User: A phenylalanine sits on a strand of my target, a DUF4286 family protein from Riemerella anatipestifer, with several side chains of a 66-residue minibinder gathered around it.

Target: MSILSLTFHCEQGSISEWKTYFKDGIINYHKETLNLKHYIASEVETDRLQEGTNFNLLLIFETIEDRTIFIKNELPNITTEVEKIFSDRVLIFATLLNPTAYNI

Starting binder: QNANLAFADDDIIAEAQAQADDNLILVPDAIERDPKTGRPRPVAFLFLAFDDDGNIVDVKEFDYRR

In silico complex, binder last:
Amino acid sequence: MSILSLTFHCEQGSISEWKTYFKDGIINYHKETLNLKHYIASEVETDRLQEGTNFNLLLIFETIEDRTIFIKNELPNITTEVEKIFSDRVLIFATLLNPTAYNI
Amino acid sequence: QNANLAFADDDIIAEAQAQADDNLILVPDAIERDPKTGRPRPVAFLFLAFDDDGNIVDVKEFDYRR
Repeated sequence: MSILSLTFHCEQGSISEWKTYFKDGIINYHKETLNLKHYIASEVETDRLQEGTNFNLLLIFETIEDRTIFIKNELPNITTEVEKIFSDRVLIFATLLNPTAYNI
Repeated sequence: QNANLAFADDDIIAEAQAQADDNLILVPDAIERDPKTGRPRPVAFLFLAFDDDGNIVDVKEFDYRR
């Protein structure tokens, strides 16, 4: 199992448009086109931001190879499309995670 | 290179992991625009535990300070 975490920072004026795009244009598209084991999409609850809101997408792959293929072939498509629609009003931070943990 | 996309580097991951127990995974929770570079940078991390089926079984948040 391997994980790709995508965190999106949306400027205040783009939040409503992003919510629609995130659900319809990212989550639904990738649910059907990739061999994902699971995903978790979240709106981030925090008081640490001075403006805007964060949204997170955890993508859970069966193998590191599947994650590597996604990063190579699909992630650029996502980031390019987001830039086309939102310009620099949405920022994306990607973190590669390999689970080392058992249940607490 | 898309200036609106950044990847967590090894130093960020190692620093976040050093604050976590060995059995847990840290995930960037909150990010902001870096005022000096305009690029995304982390503000806080989530601490996530997964079971063998890939379910989240625990969540804890850490404040990341650089």

How do the two meet?

Reply: That residue is Phe93. The binder's first strand pairs with the target backbone on either side of it, while its second runs past the target's Thr7 and His9. All structures and outcomes here are computed, with no assay behind them.

User: Is P28L likely to make the binder stickier?

Reply: Yes, it is predicted to be stickier. In the binder's second strand, Pro28 touches the target's Thr95 and forms a backbone hydrogen bond to Thr7. Leu28 instead reaches the target's Val44 and Asn56, while binder Asp29 takes over the Thr7 bond and meets Phe93. A longer side chain and freer backbone may seat the strand better. This mutant becomes the best design so far.

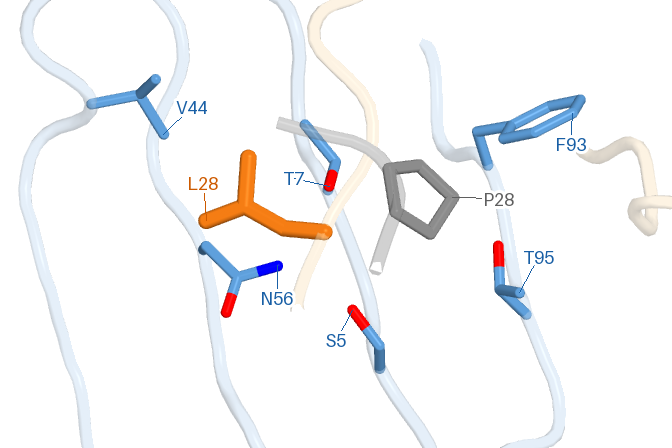
P28L near the target's Thr7, Val44, Asn56 and Thr95, with the old side chain gray, the new one orange and target residues blue. Only one of the repeated predictions is pictured each time, with dashes for its possible hydrogen bonds; the text follows the consensus of the predictions, so the two can differ.

User: True or false: adding I25R would outperform that design.

Reply: False, it is predicted to do far worse. Ile25, in the same strand, rests against the target's Ala101. A long, charged arginine may suit that nonpolar contact poorly, but the mutant has no reliable placement from which to judge.

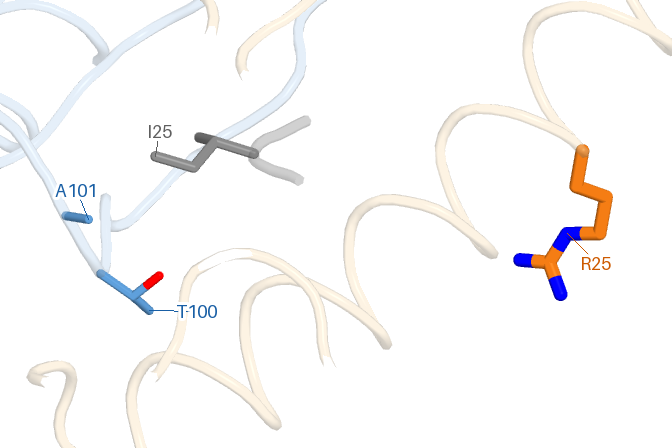
I25R laid onto the earlier design's pose, beside the target's Thr100 and Ala101.

User: Does E61K improve, impair or maintain binding?

Reply: The prediction is that it impairs it. Glu61, in the binder's fourth strand, hydrogen-bonds to the target's Thr46 and forms a salt bridge with Arg48. Lysine pairs with the target's Asp47 instead, but brings positive charge close to Arg48, apparently a poor trade.

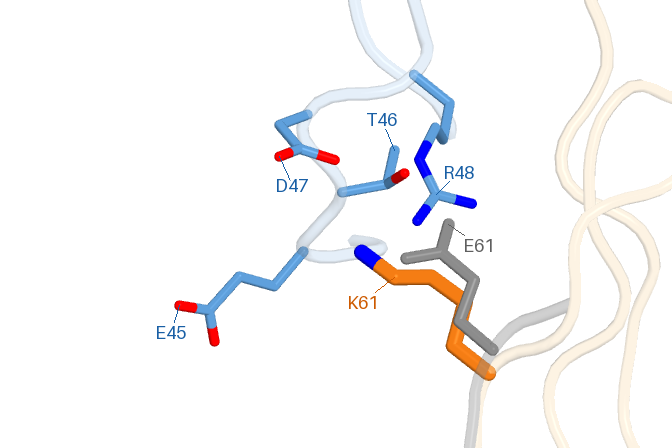
E61K beside the target's Thr46, Asp47 and Arg48.

User: Is binding better after L5H+A30Y, or not?

Reply: Not better; it is modelled as worse. In the binder's first strand, His5 keeps leucine's contacts with the target's Thr79 and Ile92, though it is more polar. In the second, Ala30 only grazes the target's Thr46 and Asn54, whereas tyrosine lies against Val44, Thr46 and Arg48. Binder Asn2 and Glu61 also lose hydrogen bonds. Either replacement could be responsible.

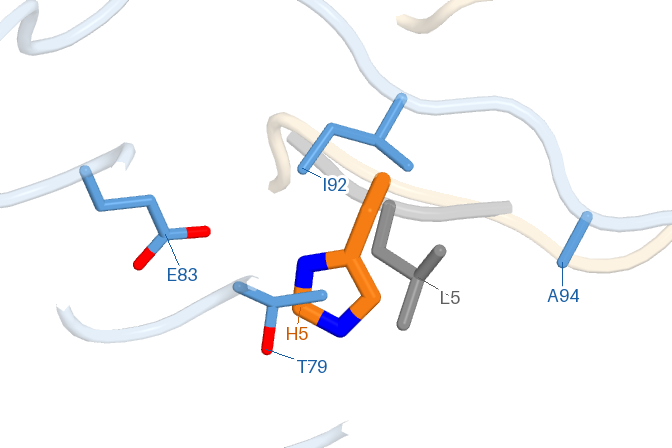
L5H among the target's Thr79, Glu83, Ile92 and Ala94.

User: What affinity change is expected for L28Q?

Reply: None to speak of is expected. Glutamine keeps the contact with the target's Asn56 but loses Val44, and binder Asp29 loses its bond to Thr7. This position seems to tolerate a polar side chain of similar size. Leucine stays.

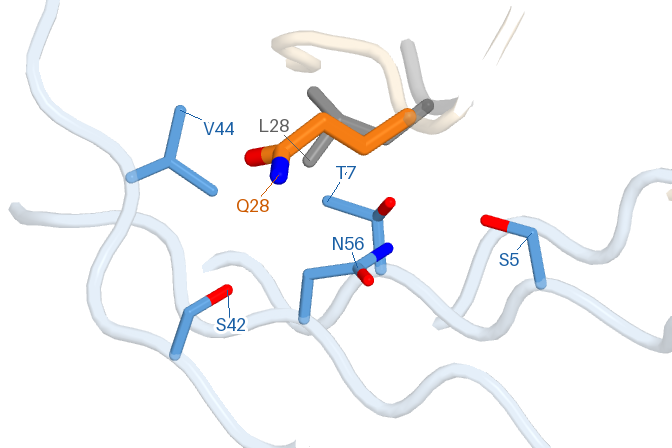
L28Q near the target's Val44 and Asn56.

User: Does the A44W mutant bind more tightly or more loosely than the best design so far?

Reply: Neither; it is predicted to bind about as well. The binder's Ala44, in its third strand, touches the target's Arg48, and tryptophan adds Thr46. Binder Ile31 gains contacts while Asp29 loses its own, so the changes may cancel. The replacement is not kept.

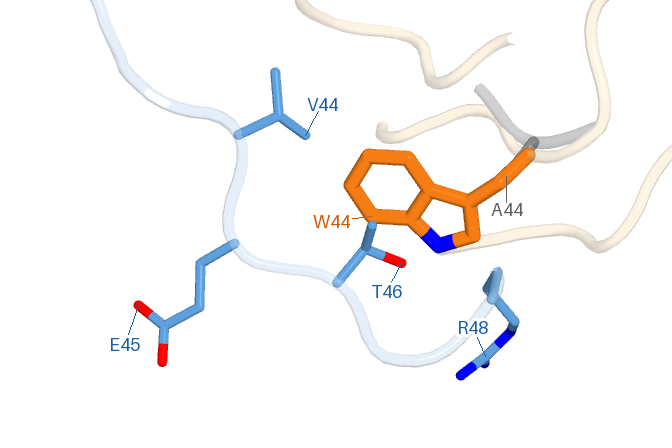
A44W beside the target's Thr46 and Arg48.

User: Is L5K likely to make the binder stickier?

Reply: No, the model makes it far less sticky. Leu5 nestles against the target's Thr79 and Ile92, and the lysine mutant finds no dependable pose. Putting a charge into that largely nonpolar spot is plausibly costly.

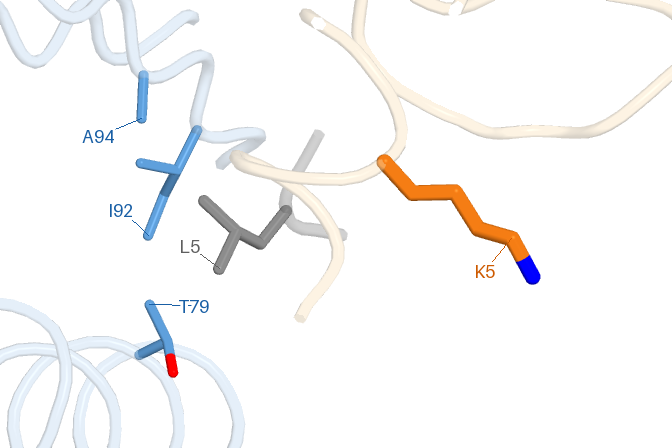
L5K laid onto the earlier design's pose, near the target's Thr79, Ile92 and Ala94.

User: True or false: L28Y would beat the best design so far.

Reply: False, the two are predicted to tie. Tyrosine meets the target's Val44 and Asn56, just as leucine does. There seems to be room for a ring but no reward for it, so leucine remains.

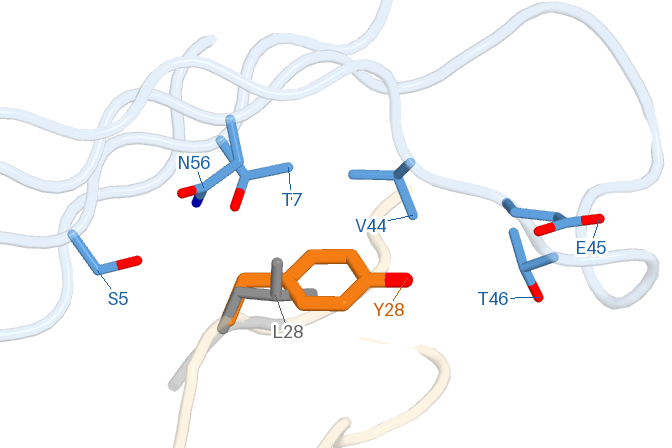
L28Y near the target's Val44 and Asn56.

User: What is your estimate for P42Y?

Reply: It impairs predicted binding. Both proline and tyrosine at this third-strand position touch the target's Phe93. With tyrosine, however, binder Asp29 loses Thr7 and Phe93, and Ile25 loses the target's Ala101. The bulky ring may nudge the second strand out of place.

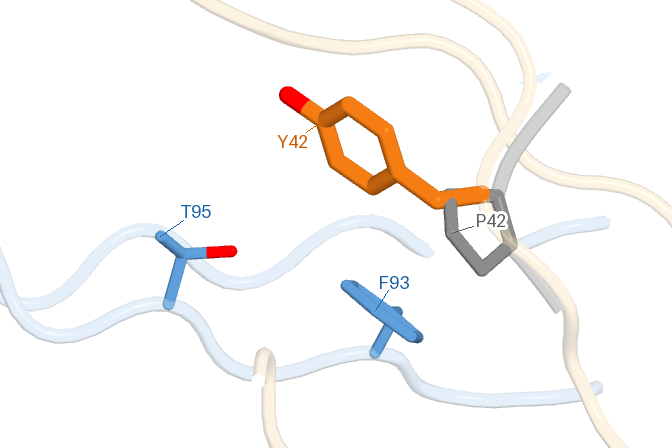
P42Y beside the target's Phe93 and Thr95.

User: Is binding better after N2S+P42V?

Reply: Better, yes, according to the prediction. In the binder's opening loop, Ser2 keeps asparagine's hydrogen bond to the target's Glu83 but drops the one to the Thr79 backbone. Val42 stays against Phe93. Elsewhere, binder Leu5, Val27 and Ile31 pick up the target's Leu75, Leu58 and Leu91 respectively, though Pro40 loses Ile92. Snugger nonpolar packing may explain the gain, but neither replacement can be credited alone. Both are carried forward.

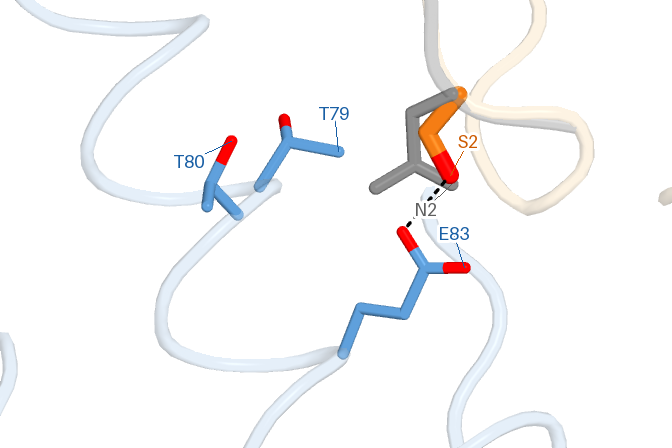
N2S near the target's Thr79, Thr80 and Glu83.

User: What is the expected affinity change for I31L+R65A?

Reply: A decrease is expected. Ile31, in the binder's second strand, contacts the target's Thr7, His9, Leu91 and Phe93. Leucine loses Leu91, though it adds a backbone hydrogen bond to His9. In the binder's tail, Arg65 only brushes the target's Arg48, and alanine makes no lasting contact. Isoleucine's shape may fit better, but the two effects cannot be separated.

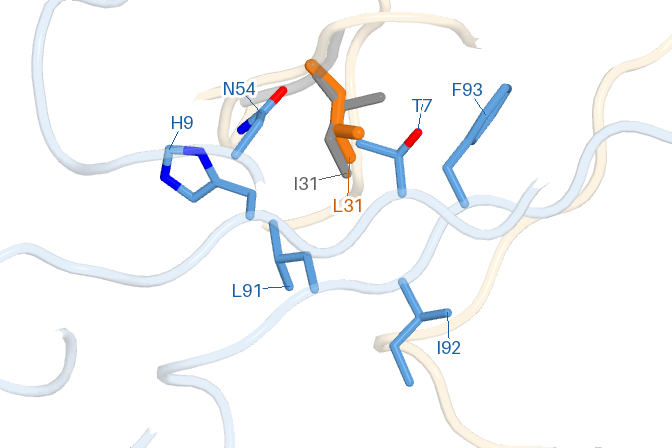
I31L among the target's Thr7, His9, Asn54, Leu91 and Phe93.

User: Does A30V bind more tightly or more loosely?

Reply: More tightly, in the model. Ala30 hardly reaches the target's Asn54, whereas valine settles against Leu49. A small branched side chain suits a strand and probably fills a nonpolar gap here. This is now the best design so far.

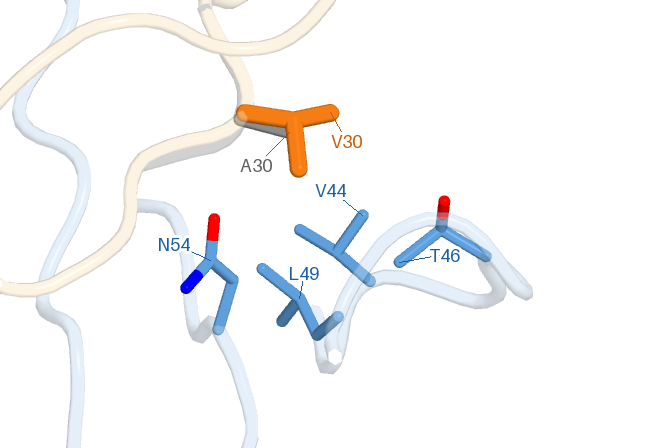
A30V near the target's Leu49 and Asn54.

User: Would D51S make it stickier?

Reply: No, predicted binding is unchanged. Neither aspartate nor serine in this binder loop makes steady contact with the target, which probably explains the indifference. Aspartate stays.

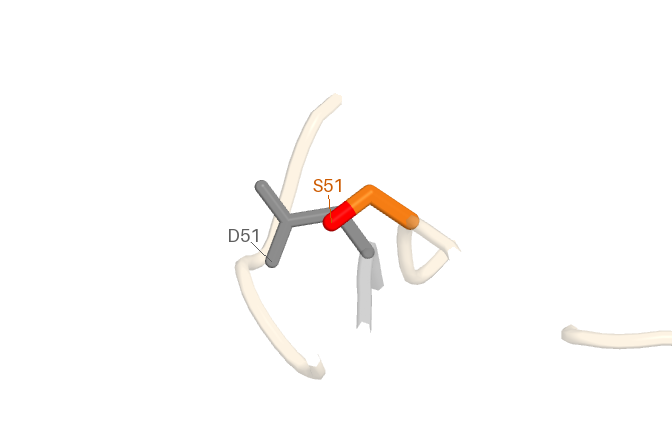
D51S, with no target residue close enough to be drawn.

User: True or false: F7I would outperform the best design so far.

Reply: False, the prediction is a tie. Phe7, in the binder's first strand, sits among the target's Ile71, Leu75, Ala94 and Leu96. Isoleucine only skims Phe93, Ala94 and Leu96. The contacts do not explain why losing so much packing costs so little. Phenylalanine is retained.

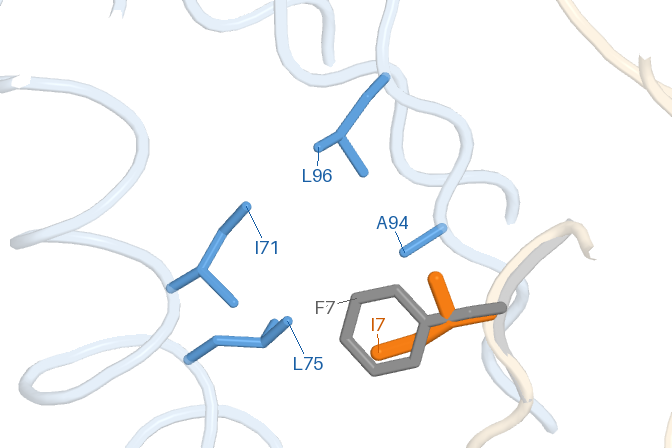
F7I among the target's Ile71, Leu75, Ala94 and Leu96.

User: Does D29P improve, impair or maintain binding?

Reply: It is predicted to impair it. Proline preserves the binder's backbone bond to the target's Thr7 and its contact with Phe93, but merely touches Thr95, where aspartate forms a hydrogen bond. Losing that bond or constraining the strand could account for the drop.

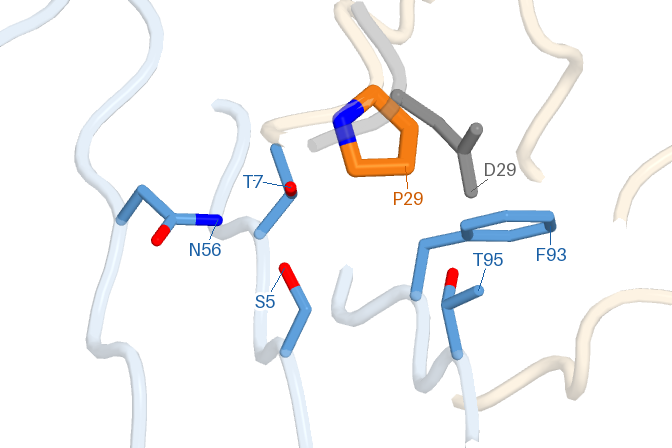
D29P near the target's Thr7, Phe93 and Thr95.

User: Is binding better after L28G, or not?

Reply: No, it is computed to be far worse. Glycine gives up the target's Val44 and Asn56, and binder Val27 and Asp29 lose their backbone bonds to Ser5 and Thr7, despite a few new contacts elsewhere. Since leucine, glutamine and tyrosine perform alike, a substantial side chain probably helps hold this strand in position.

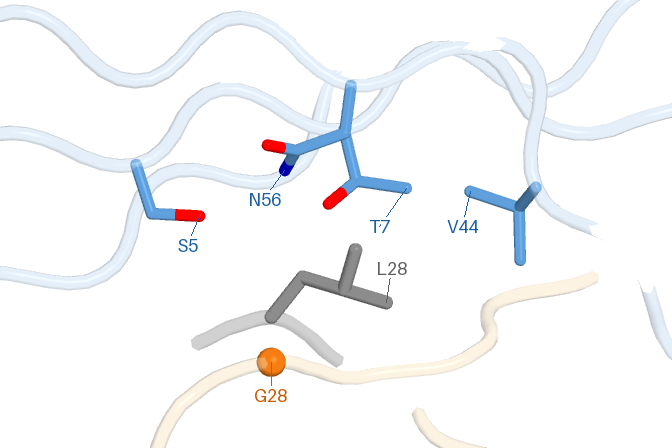
L28G near the target's Ser5, Thr7, Val44 and Asn56.

User: What affinity change is expected for A8V?

Reply: A large predicted decrease. Just after the binder's first strand, valine retains alanine's contacts with the target's Phe93 and Thr95 and its backbone bond to Ala94. Only binder Leu5's contact with Leu75 disappears. That hardly explains so large a drop, though crowding beside the paired strands is possible.

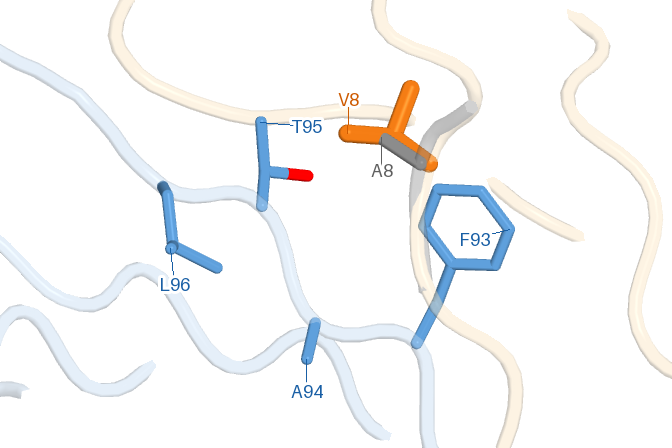
A8V beside the target's Phe93, Ala94, Thr95 and Leu96.

User: Which design comes out best overall, and what does this target want?

Reply: The best is N2S+P28L+A30V+P42V, predicted to bind far better than the starting binder, with a confidently modelled interface.

Final binder: QSANLAFADDDIIAEAQAQADDNLILVLDVIERDPKTGRPRVVAFLFLAFDDDGNIVDVKEFDYRR

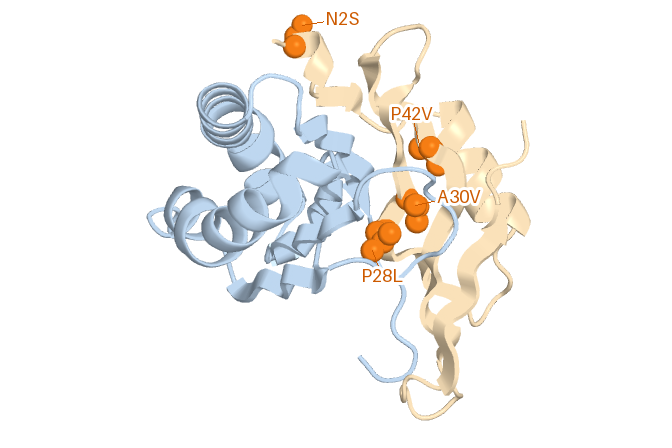
The whole final complex, with the target pale blue, the binder pale orange and side chains that differ from the start as orange spheres.

The predictions favor two binder strands anchored around the target's Phe93. In the first region, binder Asn4, Ala6 and Ala8 pair with the backbone of the target's Ile92 and Ala94. Binder position 5 suits leucine and position 8 a small alanine, while position 7 accepts phenylalanine or isoleucine.

Along the binder's second strand, they favor a sizable side chain at 28, aspartate at 29 to bond with the target's Thr95, and valine at 30 against the target's Leu49. Isoleucine is the safer choice at both 25 and 31. Binder position 42 appears to suit a compact residue against Phe93, and glutamate at 61 complements the target's Arg48.

In the binder, the predictions argue against positive charge at 5, 25 or 61, added bulk at 8, a large ring at 42, glycine at 28, and proline at 28 or 29.